# Recognition of galactoside O-acetyltransferase by a minibinder

Target, galactoside O-acetyltransferase: MRSYTEEILMKIPGRLGRALRYNYYKSKFKTCGKNIDIWDNVVLYGSDCIEIGNCVAFGRNSVINGGGGLKLGSYILMGPCCFIWTVNHDYNVENMWNIRKEIKKPVIIEDNVWISANVKITPGVTVGTGTVLGMGSVVTKDVPPYCVVGGNPATILKRIKR

Starting binder: DDDDDVEEVLELFVSEIAEAKEEHADSSDSGDLDELIDLAQFIHENIKDFFKENGDDDPEAAKEALEKLQKLAEDILEHLKQ

Folding the sequences together gives this model.
């Protein structure tokens, strides 16, 4: 359940809003580095299961569920309207409404990743260092380092020269 | 200047909600007033530090924060009157 604090902080604009959210969430994350930008209308679930390095931006209107475990490295840019989920519901039960059993599938995003606008990352995915997740991608499988992926489901569009 | 006005209003706001909390101390919803007081104090301290480091950089964001606190307070206090 989100608190009144989180509901108000998510809507405060500008540099002040970003400072407020950083100062609030840095003690709520499992680990937190420096230079974390949490833009307006970002929804964070399971913050105590999120590990974050340095220089990470969460773009406007993104929804992040870290409840199944989320590890973000450093130097990560996330565009607006992104979605990262880390849990599934077990559908091999008699009654999904009453049981609501969660299956945790952690997500790992390595250093120097550009997550463009409107990207969705499903539970259990690892995104390799130096990779670009193209606008509108639905990332359902691990992504190797140093590539550009796109589409739904996302596939490798090109390799990034090193 | 506008930033000093917001700080003064926030100080008065915290004082007023603290009085309302004591008035409704036995209510099951009085914990919502605790969260509101904590949030207002958090915002007040951060606005103070932010303006000290950056000057009057974003007075509209500070006013927006105050408006949201006031609206939330109105909603909680209306609920407690029931």
């Amino acid at each position: 359940m989100r608190s009144y604090t989180e509901e108000i902080l998510m809507k405060i604009p500008g540099r002040l809003g970003r400072a407020l959210r950083y100062n609030y969430y840095k003690s709520k994350f499992k680990t937190c580095g420096k230079n974390i930008d949490i833009w307006d209308n970002v929804v964070l679930y399971g913050s105590d299961c999120i590990e974050i390095g340095n220089c990470v931006a969460f773009g406007r209107n993104s929804v992040i569920n870290g409840g199944g475990g989320l590890k973000l490295g450093s130097y990560i840019l996330m565009g607006p309207c992104c979605f990262i989920w880390t849990v599934n519901h077990d559908y091999n039960v008699e009654n999904m409404w009453n049981i609501r059993k969660e299956i945790k599938k952690p997500v790992i995003i390595e250093d120097n990743v550009w997550i463009s606008a409107n990207v969705k990352i499903t539970p259990g995915v690892t995104v390799g260092t130096g990779t670009v997740l193209g606008m509108g991608s639905v990332v359902t499988k691990d992504v190797p380092p140093y590539c550009v992926v796109g589409g739904n489901p996302a596939t490798i569009l090109k390799r990034i020269k090193r | 200047d506008d930033d000093d006005d917001v700080e003064e209003v926030l100080e008065l706001f915290v004082s007023e909600i603290a009085e309302a909390k004591e008035e409704h101390a036995d209510s099951s919803d009085s914990g919502d007033l605790d969260e509101l007081i904590d949030l207002a104090q958090f915002i007040h301290e951060n606005i103070k530090d932010f303006f000290k480091e950056n000057g009057d950089d974003d007075p509209e964001a500070a006013k927006e924060a105050l408006e949201k606190l006031q609206k939330l307070a109105e909603d909680i206090l209306e609920h407690l009157k029931q």

All structures and binding effects described here were computed, not measured.

## The second helix and the following loop

In round 1, E35A+F50M+A65G was predicted to hinder this binder severely. No reliable bound arrangement emerged. The binder's E35 had hydrogen-bonded to the target's S3 and T5 and to the backbone of Y4 and T5, which an alanine side chain cannot do. F50 had rested on target R15, L16 and A19, and A65 on target I12. Lost hydrogen bonds, a lost ring or a glycine-weakened helix could each have contributed.

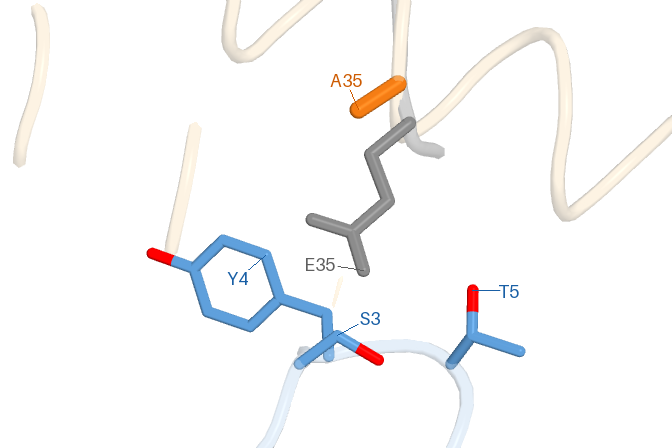
E35A beside target S3, Y4 and T5, overlaid on the earlier pose, with the old side chain gray, the new one orange and target residues blue. Throughout, dashed lines are the polar contacts of just the one model drawn; the text goes by what most predictions agree on, which may be fewer bonds.

Round 2's L39F+D57K+E64N yielded a far looser predicted binder, again without a dependable placement. L39 had fitted against target T5, I8 and L9, where a rigid ring may have been too bulky. D57K put a positive charge near target R15, and E64N shortened a side chain that had lain on target P13.

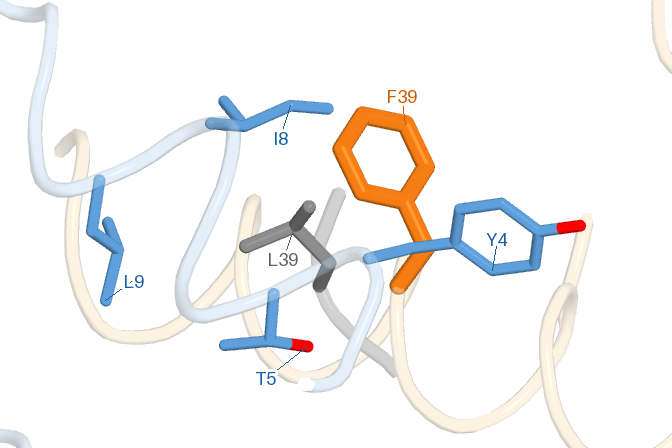
L39F, overlaid on the earlier pose, with target Y4, T5, I8 and L9.

Predicted binding after round 3's D58E+E64Q was greatly reduced, and the starting design stayed in place. The loop residue D58 had only grazed target residues P13 to L16, while E64 had touched P13. Both changes were chemically mild, and with no trustworthy complex to inspect, the contacts offered no explanation.

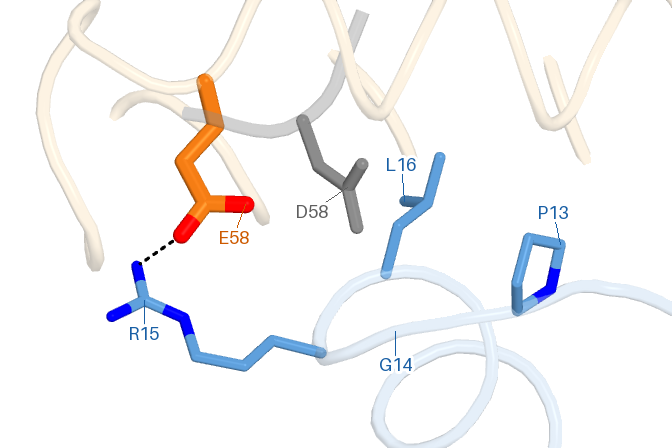
D58E with target P13, G14, R15 and L16.

## The third helix against the target's I8 to P13

One would expect the K68M variant of round 4 to bind more tightly, and it became the best design so far. In the binder's third helix, K68 had lain against target I8 and K11. Methionine kept both contacts and added target I12. An uncharged, flexible chain probably suited the two isoleucines better, and it removed a positive charge from beside the target's lysine.

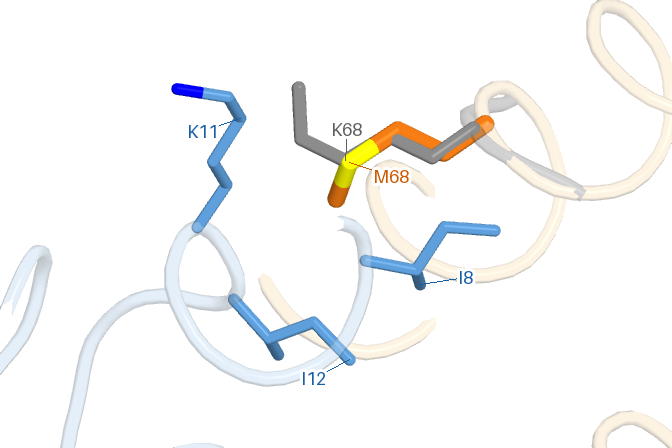
K68M with target I8, K11 and I12.

In round 5, N54T+E64I+A65Y was predicted to hinder binding badly, and no convincing complex formed. N54 had hydrogen-bonded to target R15, which the shorter threonine may not have reached. E64I placed a branched side chain by target P13, and A65Y put a large ring where a methyl group had met target I12. Crowding was plausible but was not tested separately.

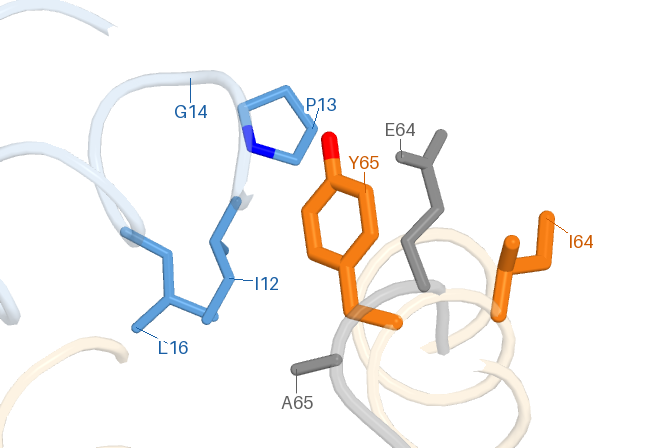
A65Y and E64I, overlaid on the earlier pose, with target I12, P13, G14 and L16.

## Around the target's R15 and L16

I47V, applied alone in round 6, yielded a binder predicted to match the best design so far, and was not adopted. This second-helix position touched target L16 with either side chain, so isoleucine's extra carbon appeared dispensable.

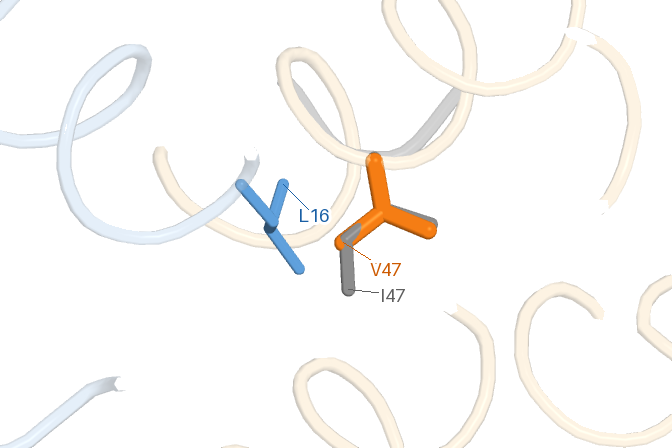
I47V with target L16.

Modelled binding after round 7's I47L+A61E fell sharply, leaving no credible pose. Leucine kept position 47 nonpolar but moved its branch point. A61 had nestled against target P13 and L16, and a carboxylate would probably be costly to bury there, although the two changes could not be separated.

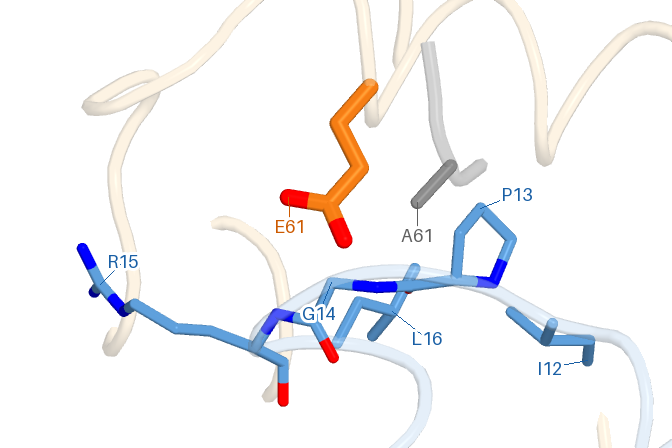
A61E, overlaid on the earlier pose, with target I12, P13, G14, R15 and L16.

One would expect round 8's H44K+D58E+A61V variant to bind more tightly, and all three changes were carried forward. D58 had made no lasting contact in the preceding design. The longer E58 lay against target G14 and R15 and hydrogen-bonded to the backbone of R15 and L16. Backbone NH groups at the start of a helix, as here, are natural partners for a carboxylate.

V61 kept alanine's contacts with target P13 and L16 while offering more nonpolar surface, and position 44 made no steady contact before or after. No change could be credited alone. D58E had also appeared in round 3, so its effect there may have depended on E64Q or on the earlier background.

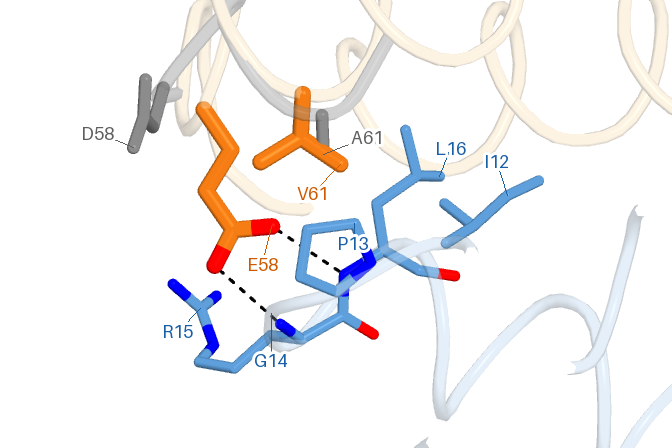
D58E and A61V with target I12, P13, G14, R15 and L16.

In round 9, I43V+D57E was predicted to hinder binding strongly. The binder's D57 had by then formed a salt bridge with target R15, and E57 preserved it. I43 had brushed target I8, I12 and L20, whereas valine brushed only L20. These small differences did not account for so large a loss.

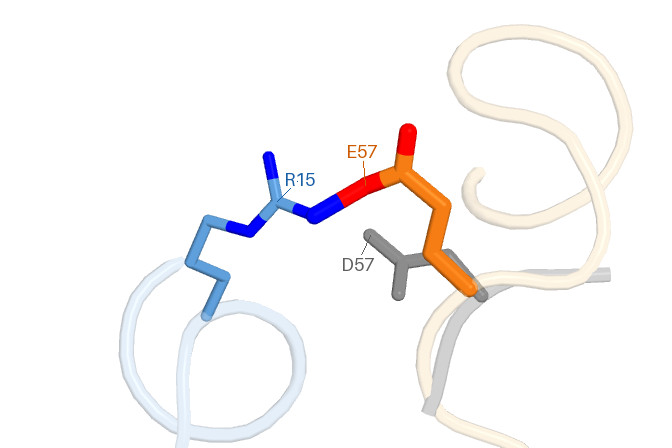
D57E with target R15.

Round 10's D57E+E58S yielded a much looser predicted binder with no well-defined position on the target. Serine lacked the charge and reach with which E58 had engaged the backbone of target R15 and L16. However, D57E was common to this setback and the previous one, so lengthening R15's salt-bridge partner may also have mattered.

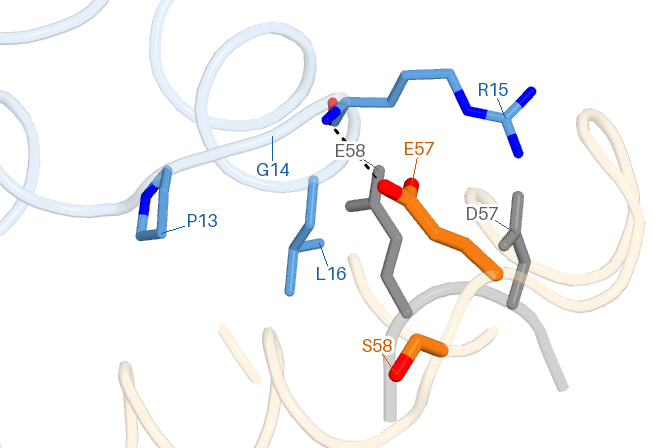
E58S and D57E with target P13, G14, R15 and L16.

Computed binding after round 11's E58R+E64D+L72M was greatly reduced. R58 made no lasting contact, the salt bridge from D57 to target R15 disappeared, and the binder's V61 and F42 lost target P13 and L9, respectively. D64 still touched target P13, M72 added target E7 to its contacts with Y4 and I8, and E35 gained packing against target S3. Those additions did not compensate, perhaps because a positive charge near R15 had displaced the loop.

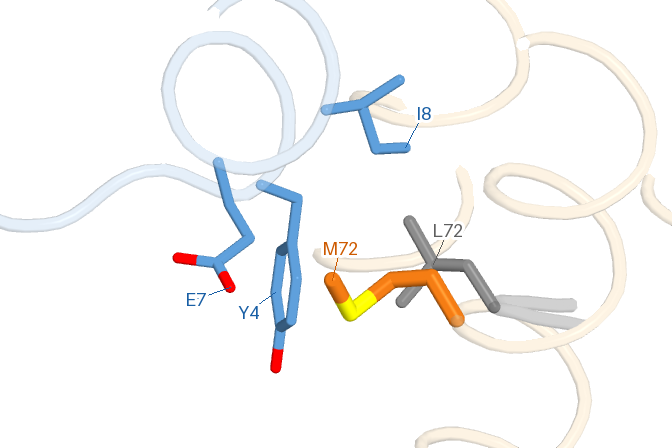
L72M with target Y4, E7 and I8.

## The target's Y4 and T5

One would expect round 12's L39N+E58Y+I76Y variant to bind far more weakly, and it could not be placed reliably. L39N put a polar amide against the largely nonpolar patch of target T5, I8 and L9. E58Y removed the carboxylate that had met the target's backbone, and I76Y enlarged a residue beside target Y4. Any of these could have been disruptive.

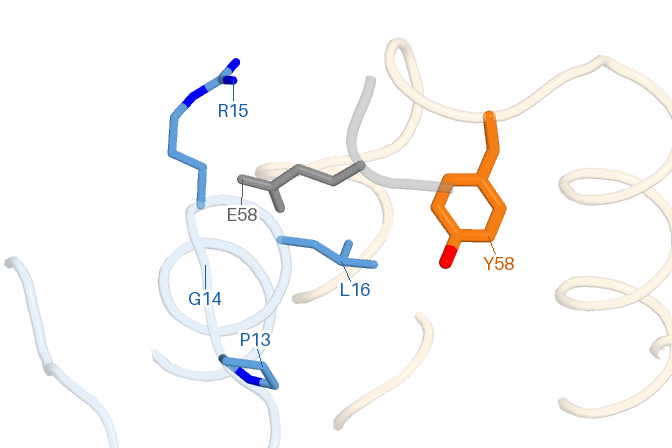
E58Y, overlaid on the earlier pose, with target P13, G14, R15 and L16.

In round 13, E35I+A62G was predicted to hinder binding severely, with the bound arrangement again unresolved. Like alanine in round 1, isoleucine could not reproduce E35's hydrogen bonds to target S3, Y4 and T5. A62 had hardly reached target L16, but glycine may have loosened the third helix. Both rounds had combined the loss of E35 with a new helical glycine, leaving the cause uncertain.

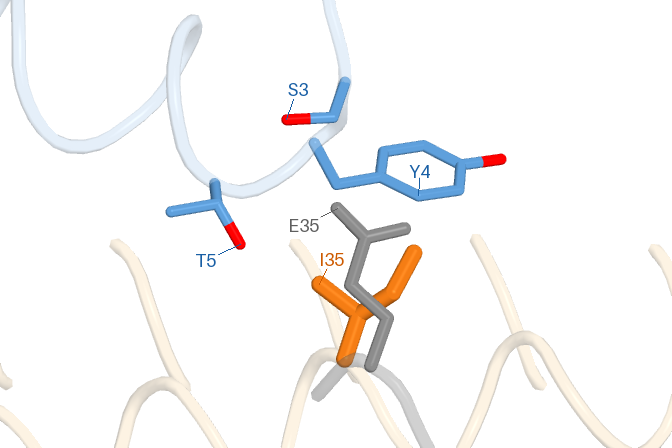
E35I, overlaid on the earlier pose, with target S3, Y4 and T5.

## The binder's framework behind the interface

V9A+I37L, applied in round 14, yielded a tighter predicted binder and became the best design so far. Neither position, in the first and second helices respectively, touched the target consistently, and the binder's L72 even lost its contact with target I8. The contacts did not explain the gain. Alanine and leucine favor helices more than valine and isoleucine do, so a steadier fold was one possibility.

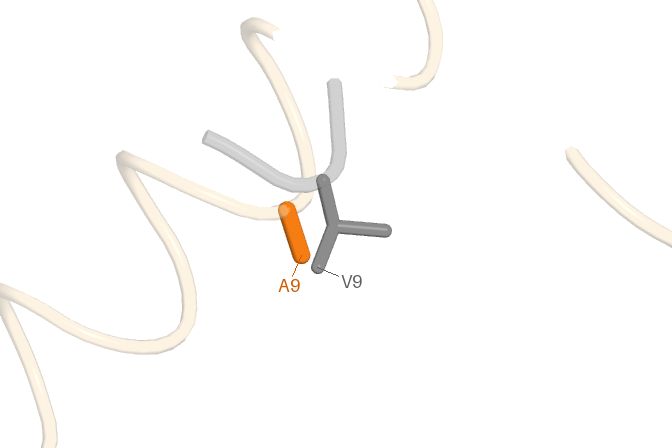
V9A, with no target residue close enough to be drawn.

Predicted binding after round 15's E11Q was essentially unchanged, and the change was not kept. This first-helix position had no steady contact with the target in either form. The binder's E64 regained a contact with target P13, without evident benefit.

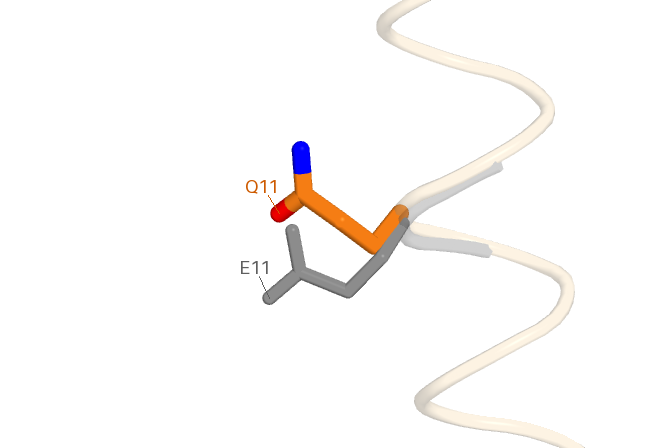
E11Q, with no target residue near enough to show.

One would expect round 16's E7L+I47V+P59L variant to bind more tightly, and it was adopted. V47 touched target L16 as isoleucine had, while positions 7 and 59, in the first and third helices, made no lasting contact. Since I47V alone had been neutral on an earlier background, the gain may have come from the two leucines acting through the binder's fold. The interface itself showed no reason for it.

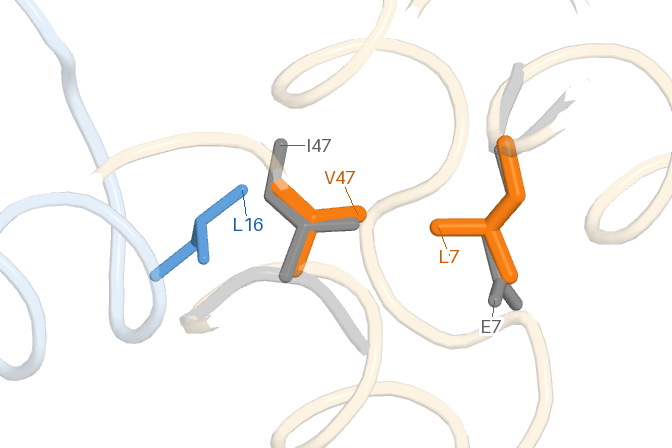
I47V and E7L with target L16.

## What the target wants from a binder

The best design overall came from round 16 and carried E7L+V9A+I37L+H44K+I47V+D58E+P59L+A61V+K68M. It was predicted to bind far better than the starting design, with a confidently modelled interface.

Final binder: DDDDDVLEALELFVSEIAEAKEEHADSSDSGDLDELLDLAQFIKENVKDFFKENGDDELEVAKEALEMLQKLAEDILEHLKQ

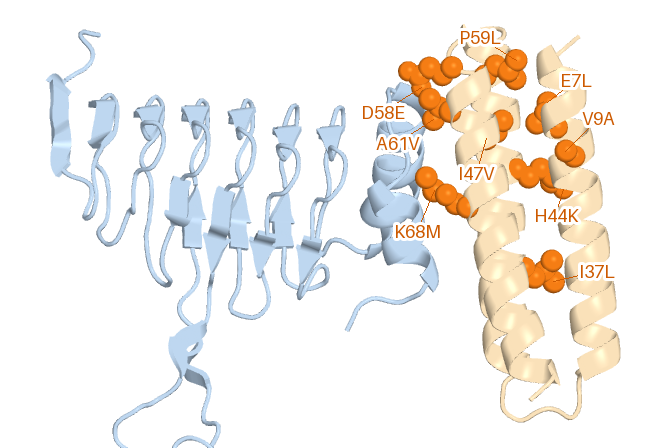
The final complex, with the target pale blue, the binder pale orange and side chains differing from the start as orange spheres.

The predictions favored a nonpolar face spanning two binder helices. On the second helix, L39 covered target T5, I8 and L9, F42 covered target L9, L20, N23 and Y24, and V47 and F50 met target L16. On the third, V61 sat on target P13 and L16, A65 on I12, and L72 on Y4 and I8. Position 68 favored methionine over lysine, the only gain traced to a single change, while position 47 accepted isoleucine or valine.

Polar groups secured the edges in the models. At one end, E35 hydrogen-bonded to target residues S3 to T5, while D32 lay against Y4. At the other, D57 and E58 formed salt bridges with target R15, and E58 also reached the backbone of R15 and L16. N54 and N46 added hydrogen bonds to target R15 and N23, respectively.

The predictions argued for keeping E35, D57 and E58 and for avoiding positive charge in the loop facing target R15. They also disfavored aromatic or polar residues at 39, charge at 61, a large ring at 65 and glycine in the third helix. Every replacement of E64 belonged to a poorly performing variant, although E64 made no steady contact in the final complex. All these cautions rested on combined changes, so none was established for a single position.